# Minibinder edits against a MarR family regulator

The target was a MarR family DNA-binding transcriptional regulator from Actinomycetota.

Target sequence: MTRANEAWESLMRAYAVLMKRFNAEDVWGDLTMREYDVLYQLSKCDSPLRMSELHRHVLLSQPALSRMVDRLTERNLVERHPDPGDRRGVRLSLTPAGRETQRAIGRPHARSVTRAFSTLTAEEIDQLAVITRKLAGNEEK

Starting binder sequence: SDEDDADYFSQMLQQIMMLYMQLEDVEAELDHGDDDDDDAEELAAEIEEIRQQISTYTNQFQQKVDQQPNPEIAEEARAKYDRLKDIFR

Predicted complex (target, then binder):
Amino acid sequence: MTRANEAWESLMRAYAVLMKRFNAEDVWGDLTMREYDVLYQLSKCDSPLRMSELHRHVLLSQPALSRMVDRLTERNLVERHPDPGDRRGVRLSLTPAGRETQRAIGRPHARSVTRAFSTLTAEEIDQLAVITRKLAGNEEK
Amino acid sequence: SDEDDADYFSQMLQQIMMLYMQLEDVEAELDHGDDDDDDAEELAAEIEEIRQQISTYTNQFQQKVDQQPNPEIAEEARAKYDRLKDIFR
Repeated sequence: MTRANEAWESLMRAYAVLMKRFNAEDVWGDLTMREYDVLYQLSKCDSPLRMSELHRHVLLSQPALSRMVDRLTERNLVERHPDPGDRRGVRLSLTPAGRETQRAIGRPHARSVTRAFSTLTAEEIDQLAVITRKLAGNEEK
Repeated sequence: SDEDDADYFSQMLQQIMMLYMQLEDVEAELDHGDDDDDDAEELAAEIEEIRQQISTYTNQFQQKVDQQPNPEIAEEARAKYDRLKDIFR
């Protein structure tokens, strides 16, 4: 097995372990971890997002995302807007309740991430962030 | 070659792990629903489909490991599978 294949396997295993751990933690309230991720991605945007744009940022199938948006809308955490340029398209944004919910879960979740990473040194955490950003192709800003 | 076989087993285990993560997501969605019958039936069907895929890939993996002539490669593949199962217990 090549070094690259070994690194890839280790990254995937670490991701699975961490996601299993976070999913089991008592920080999500009435949401699933994936529903929180939808709120989080919407919270990063100043204007309503197309469903297709949101889908690129979450690890969900299209049908799963659609179900999740429906439930979040029914709970008054997300709202839909018609897309003026596309009658079959929708744009999504957080309601005030959705933004408050995102913050209330986001703070304890951030502490959970900090605890999970406590086995790493600060230098190791910084190196990890640089390496994974290179792999994802994202700019550092 | 032995390196090709080890890569094949690793790729199969990666697919199985992805299916287990999908299963957890759908199970969590079902557990948090209000038992709206439309979503609950759809989610239950999706869970069954994912479980069948896990069974299929696991059987293929086990058959291929059983056919592996190099015992060190077979033992390593089995150990990786056991660790994968421990993550999702």

All structures and binding effects described here were computed, not measured.

## p.Met21Ala + p.Asp25Trp + p.Glu46Trp

What these edits did to predicted binding was weaken it greatly, so the starting sequence remained the working design. On binder helix 1, Met21 had packed against target Tyr15 and Ala16, and Asp25 had formed a salt bridge with target Arg34. On helix 2, Glu46 had paired with target Arg67. The variant could not be placed reliably, plausibly because it shrank a nonpolar contact and put bulky neutral rings where acids had met arginines.

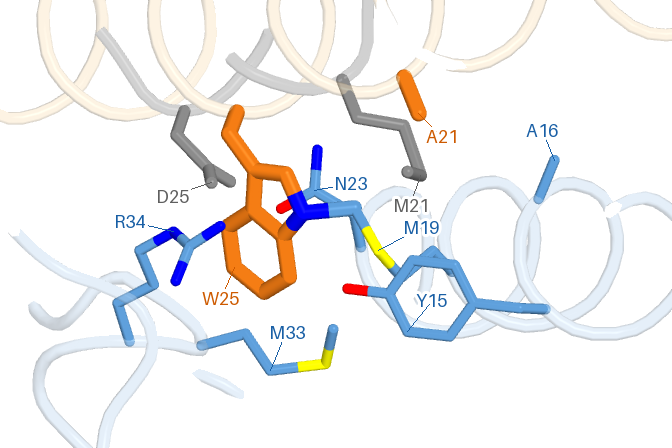
Edits p.Asp25Trp and p.Met21Ala, with old side chains in gray, new ones in orange, and target residues including Tyr15, Ala16 and Arg34 in blue. Only one of the repeated predictions is pictured each time, with dashes for its possible hydrogen bonds; a bond that most other predictions lack is treated as absent in the text.

## p.Glu3Asp + p.Gln14Met + p.Val26Arg

For this variant, binding was expected to be stronger than the working design's, and all three helix 1 edits were carried forward. Binder Met14 gave up glutamine's hydrogen bond to target Trp8 but lay against target Glu9 as well as Met12, a surface that may suit a flexible nonpolar chain. Binder Asp3 hydrogen-bonded to the backbone of target Met1, which glutamate had only grazed. Binder Arg26 brought a like charge near target Arg67, so the gain may have come despite it.

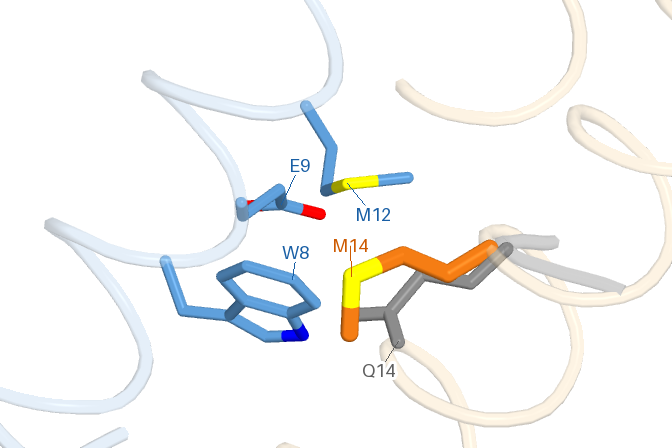
Edit p.Gln14Met with target Trp8, Glu9 and Met12.

## p.Ala6Leu + p.Ser10Glu + p.Phe88Leu

These edits sharply reduced predicted binding and were discarded. Binder Ala6 had rested on target Met1, Ser10 had hydrogen-bonded to target Glu9, and Phe88 on helix 3 had brushed target Ala16 and Lys20. No dependable complex emerged, but repulsion between the binder's new Glu10 and target Glu9 was one possible cause.

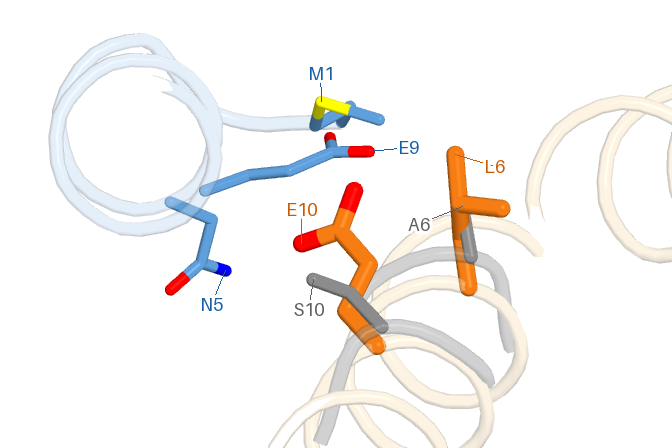
Edits p.Ser10Glu and p.Ala6Leu with target Met1, Asn5 and Glu9.

## p.Ala6Ser + p.Glu46Gln

The pair weakened modelled binding considerably and was not kept. Binder Ser6 only skimmed target Met1, where alanine had packed. Binder Gln46 retained glutamate's shape without its charge, and the salt bridge to target Arg67 faded to a marginal contact. Either loss could have mattered.

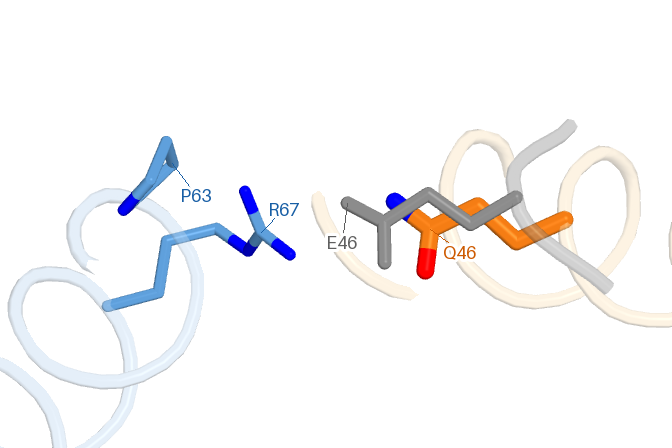
Edit p.Glu46Gln with target Pro63 and Arg67.

## p.Ser10Arg + p.Lys80Tyr

This variant was expected to bind far more weakly than the working design and was dropped. Binder Arg10 replaced serine's hydrogen bond to target Glu9 with a salt bridge and reached target Met1. On helix 3, Tyr80 still leaned on target Glu9 but lacked lysine's charge pairing. Binder Asp3, Asp7 and Met17 also lost contacts with target Met1, Asn5 and Arg13, respectively. The new bridge apparently did not make up for these losses.

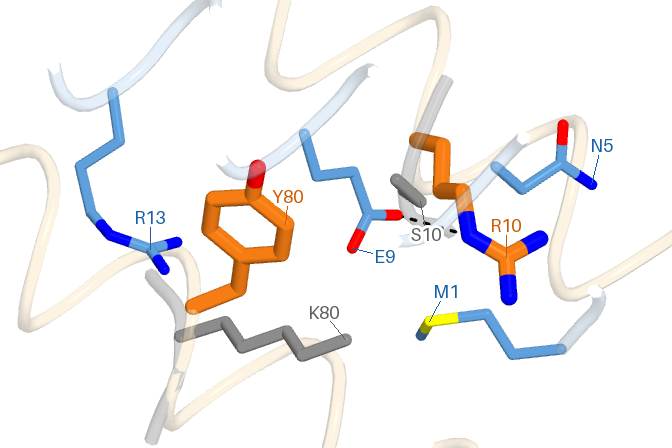
Edits p.Ser10Arg and p.Lys80Tyr with target Met1, Asn5, Glu9 and Arg13.

## p.Asp7Gly + p.Asp25Ala

What these edits did was cut predicted binding steeply, and neither was retained. Binder Asp7 had packed against target Met1 and Asn5, hydrogen-bonding to the latter, while Asp25 had bridged to target Arg34. The variant had no trustworthy bound position. Neither replacement offers a polar side chain, and glycine may also have loosened helix 1.

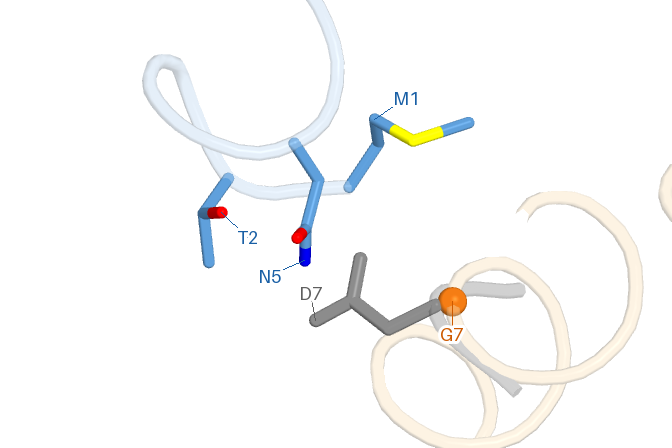
Edit p.Asp7Gly with target Met1, Thr2 and Asn5.

## p.Asp25Glu + p.Arg26Lys + p.Ala28Phe

These edits greatly weakened computed binding and were set aside. Charge was conserved at binder positions 25 and 26, near target Arg34 and Arg67, yet the complex could not be modelled with confidence. Phenylalanine may have been too bulky where alanine had just reached target Thr32, or the longer acid may have fitted target Arg34 poorly.

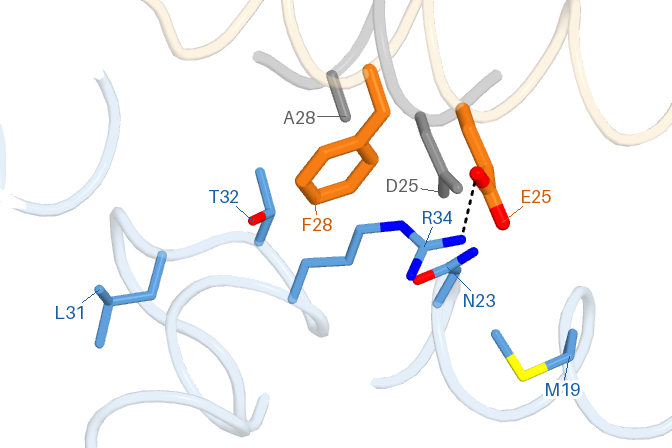
Edits p.Ala28Phe and p.Asp25Glu with target residues including Asn23, Thr32 and Arg34.

## p.Gln11Asn + p.Gly33Leu

Binding was expected to be stronger for this variant, which became the working design. In the loop after binder helix 1, Gly33 had made no lasting contact, whereas Leu33 packed against target Arg71. Arginine offers a hydrocarbon stem as well as a charge, which could explain the fit. Binder Asn11 kept a light touch on target Asn5 and added one on target Trp8. Neither edit was tried alone.

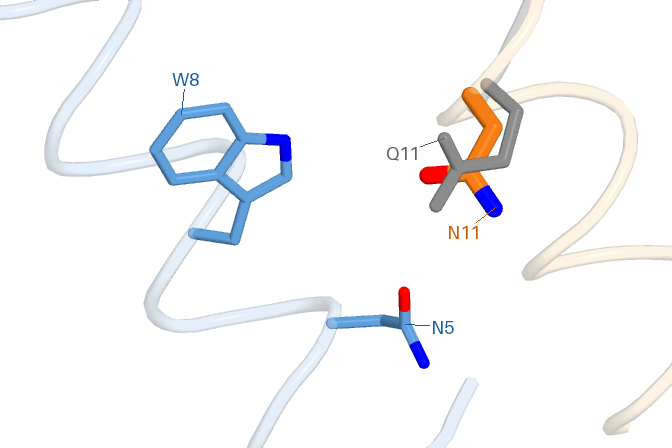
Edit p.Gln11Asn with target Asn5 and Trp8.

## p.Glu24Asp + p.Gln60Ala + p.Arg83Ala

The combination reduced predicted binding by a wide margin and was rejected. Local contacts did not explain this. Binder Asp24 preserved the salt bridge to target Lys20, position 60 on helix 2 had no steady partner either way, and Ala83 on helix 3 removed a like charge near target Arg13. Farther away, binder Asp3, Ala6 and Asp7 lost contacts with target Met1, suggesting an indirect effect.

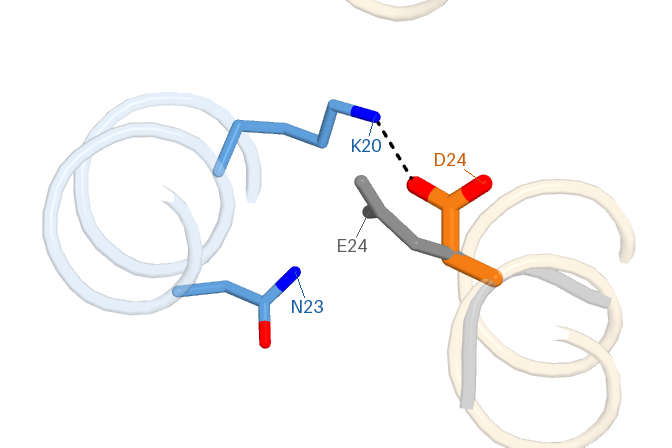
Edit p.Glu24Asp with target Lys20 and Asn23.

## p.Glu24Asp + p.Asp86Glu

What this pair did to predicted binding was leave it about as it was, so the working design stood. Binder Asp24 lost its packing against target Lys20 but held the salt bridge, and position 86 on helix 3 stayed unengaged. The shorter acid thus seemed tolerable, pointing to the alanine edits, or the combination, in the previous variant.

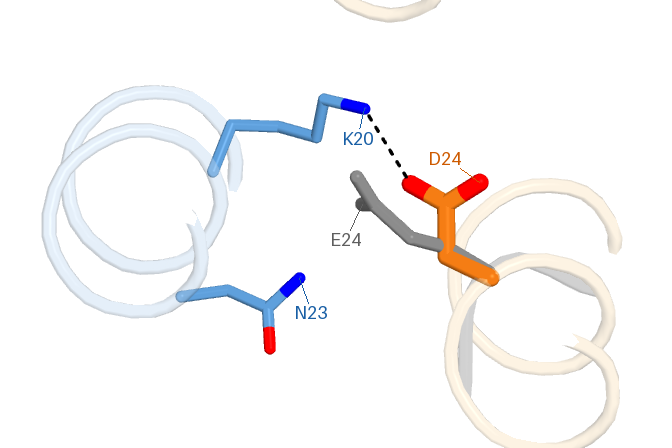
Edit p.Glu24Asp beside target Lys20 and Asn23.

## p.Met14Gln + p.Met18Arg + p.Met21Lys

For this variant, expected binding fell far below the working design's, and the methionines stayed. Together, these binder residues had covered target Glu9, Met12, Tyr15 and Ala16. Their replacements yielded no convincing complex, probably because burying polar and charged groups against a mostly nonpolar patch costs them their contact with water.

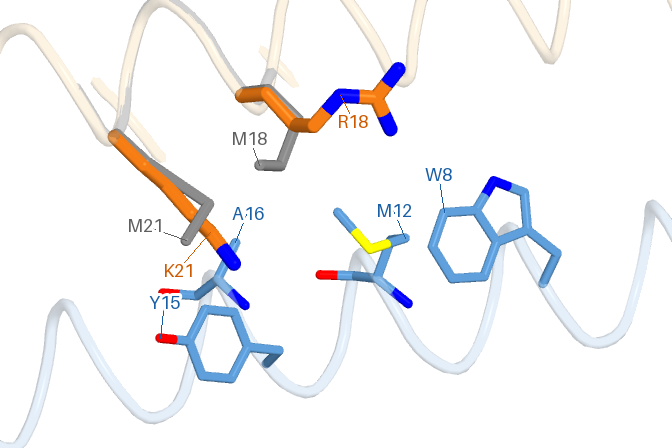
Edits p.Met21Lys and p.Met18Arg, overlaid on the earlier design's pose, with target Trp8, Met12, Tyr15 and Ala16.

## p.Asp7Thr + p.Met14Ala + p.Glu24Asp

These edits lowered modelled binding substantially and were not adopted. Binder Asp7 had by then hydrogen-bonded to target Thr2 and Asn5, but Thr7 only grazed the latter. Binder Ala14 reached target Met12 but no longer Glu9, and binder Ala6 slipped off target Met1. Since the binder's Asp24 still paired with target Lys20 and had been tolerated before, positions 7 and 14 were the likelier causes.

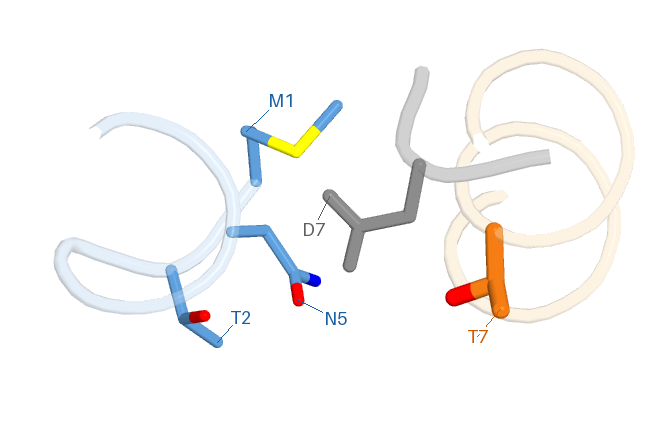
Edit p.Asp7Thr with target Met1, Thr2 and Asn5.

## p.Asp25Ser + p.Arg26Glu + p.Glu29Pro

The set weakened predicted binding severely and was discarded. Binder Glu26 gained hydrogen bonding to target Ser61 and packing on target Ala64, and binder Ala28 settled against target Thr32. However, binder Ser25 made only an uncharged contact with target Arg34, including a hydrogen bond, and Pro29 lost glutamate's salt bridges to target Arg67 and Arg71. Binder His32 also stopped packing against target Leu31 and Thr32. Lost charge pairing and a proline within helix 1 probably outweighed the gains.

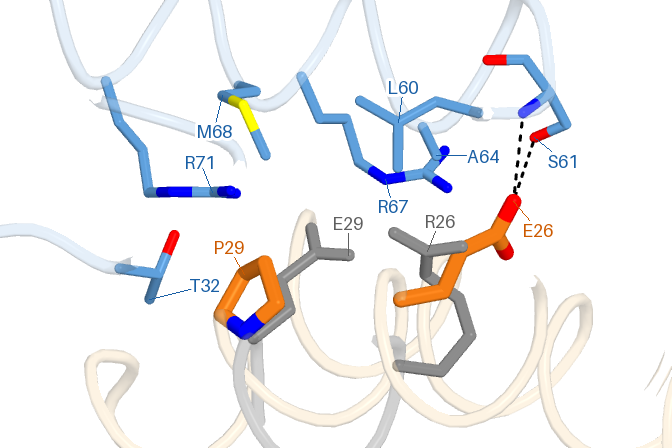
Edits p.Arg26Glu and p.Glu29Pro with target residues including Ser61, Ala64, Arg67 and Arg71.

## p.Met17Leu + p.Ala28Ile + p.Asp36Gly

This variant was expected to bind more strongly than the working design and replaced it. Binder Ile28 packed against target Asn23 and Thr32, perhaps filling space that alanine had left open. Binder Leu17 held on to target Met12 and Ala16 but not Arg13, and binder His32 lost its packing on target Leu31. Loop position 36 had no stable target contact before or after. Isoleucine gave the visible gain, although its effect was not isolated.

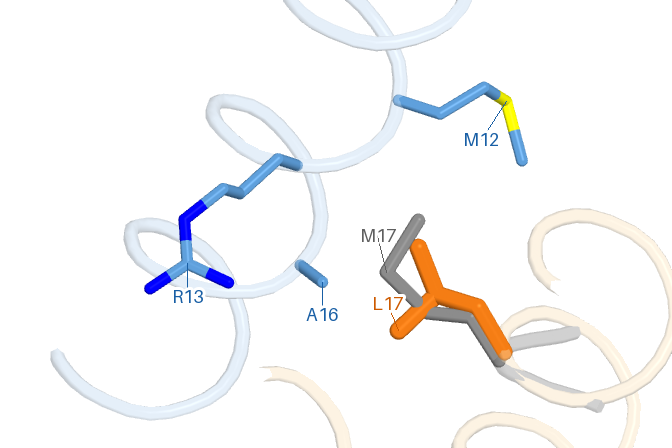
Edit p.Met17Leu with target Met12, Arg13 and Ala16.

## p.Met18Arg + p.Asp25Leu + p.Glu42Met

What these edits did was reduce computed binding drastically, and none was kept. They put a charge where binder Met18 had lain on target Met12, and removed the acids pairing helix 1 with target Arg34 and helix 2 with target Arg67. With no reliable bound structure, a mismatch at these sites could only be inferred.

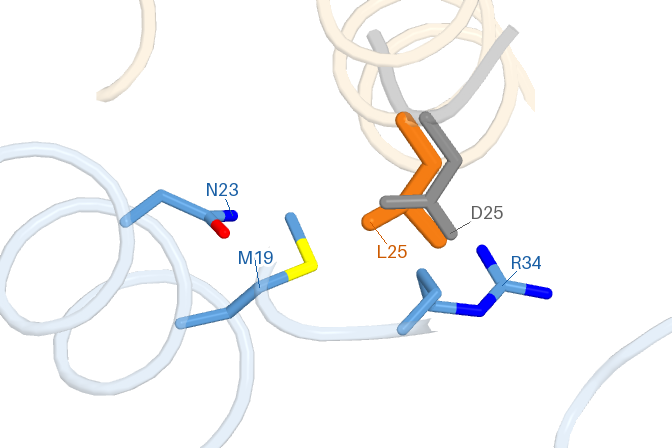
Edit p.Asp25Leu with target Met19, Asn23 and Arg34.

## p.Glu24Gln + p.Glu46Lys + p.Leu84Gln

These edits made predicted binding much weaker and were dropped. Unlike aspartate, binder Gln24 could not form a salt bridge with target Lys20. Binder Lys46 lost touch with target Arg67, as might follow from charge reversal. Position 84 on helix 3 remained at the fringe of target Arg13, while binder Asp3 and Ala6 let go of target Met1.

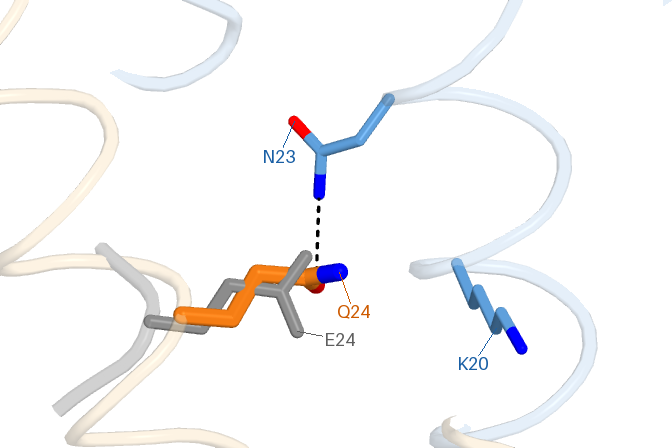
Edit p.Glu24Gln with target Lys20 and Asn23.

## p.Asp25Asn + p.Glu29Arg + p.Ile87Ala

For this variant, binding was expected to be far weaker, leaving the working design unchanged. The edits neutralized the acid facing target Arg34, reversed the charge facing target Arg67 and Arg71, and trimmed a helix 3 side chain that had covered target Arg13, Ala16 and Val17. The binder's placement was uncertain, but repulsion and lost packing could both have contributed.

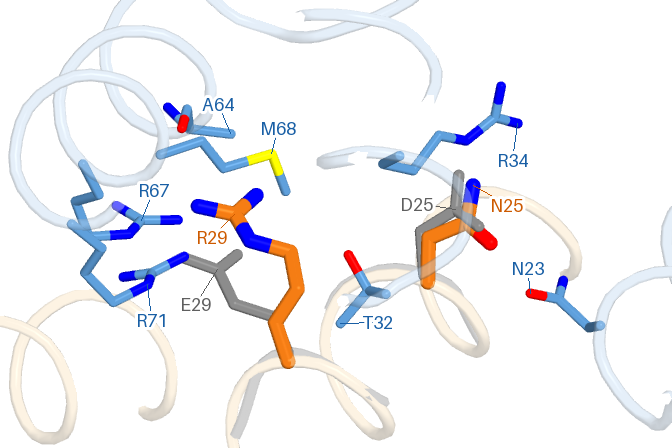
Edits p.Glu29Arg and p.Asp25Asn, overlaid on the earlier design's pose, with target residues including Arg34, Arg67 and Arg71.

## p.Glu29Tyr + p.Glu42Asp + p.Lys80Gln

The combination greatly reduced predicted binding and was not carried forward. Binder Glu29 had paired with target Arg67 and Arg71, binder Glu42 with target Arg67, and binder Lys80 with target Glu9. No credible complex resulted, possibly because the neutral replacements could not form salt bridges and the shortened acid had less reach.

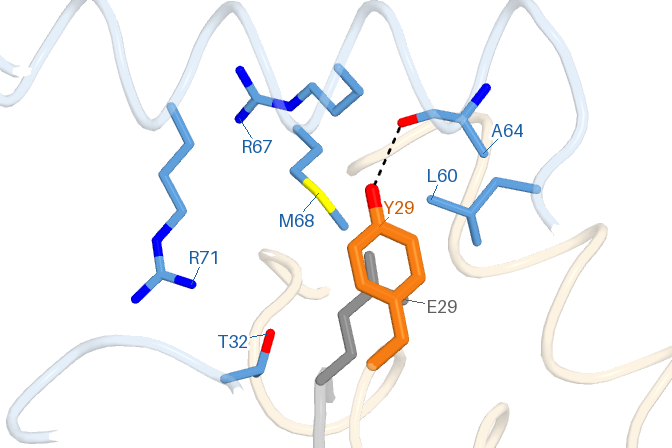
Edit p.Glu29Tyr with target residues including Arg67, Met68 and Arg71.

## The final design and what the predictions favor

The best design carried p.Glu3Asp + p.Gln11Asn + p.Gln14Met + p.Met17Leu + p.Val26Arg + p.Ala28Ile + p.Gly33Leu + p.Asp36Gly. It was predicted to bind far better than the start, with a confidently modelled interface.

Final binder sequence: SDDDDADYFSNMLMQILMLYMQLEDREIELDHLDDGDDDAEELAAEIEEIRQQISTYTNQFQQKVDQQPNPEIAEEARAKYDRLKDIFR

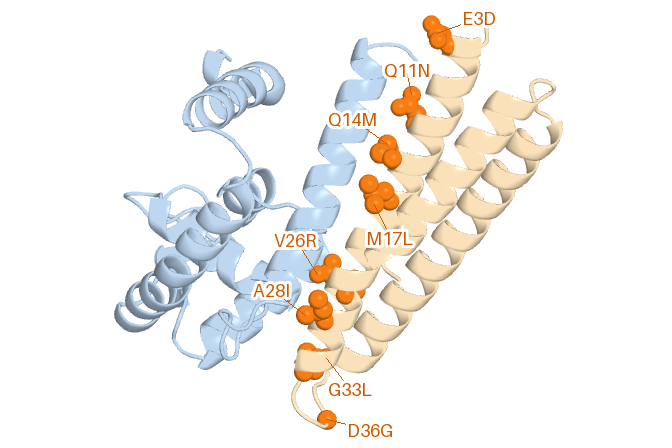
The whole final complex, with the target in pale blue, the binder in pale orange, and side chains that differ from the start as orange spheres.

The predictions favored a nonpolar core on the binding face, with binder Met14, Leu17, Met18, Met21 and Ile87 covering the target helix around Met12 and Ala16. Aliphatic side chains at binder positions 28 and 33 extended the packing to target Asn23, Thr32 and Arg71. At the other end, the binder's compact Asp3, Ala6, Asp7, Ser10 and Asn11 engaged the target's N-terminal stretch, and binder Lys80 paired with target Glu9.

They also favored acids opposite the target's basic residues: binder position 24 against target Lys20, where either acid seemed to serve, position 25 against target Arg34, and positions 29, 39, 42 and 46 around target Arg67 and Arg71. Every variant that replaced binder Asp25, Glu29 or Glu46 had much weaker predicted binding, though each carried other edits too. With that caveat, the predictions argued against removing these acids, adding charge to the nonpolar patch, placing proline in helix 1, or loosening the contacts at the target's N terminus.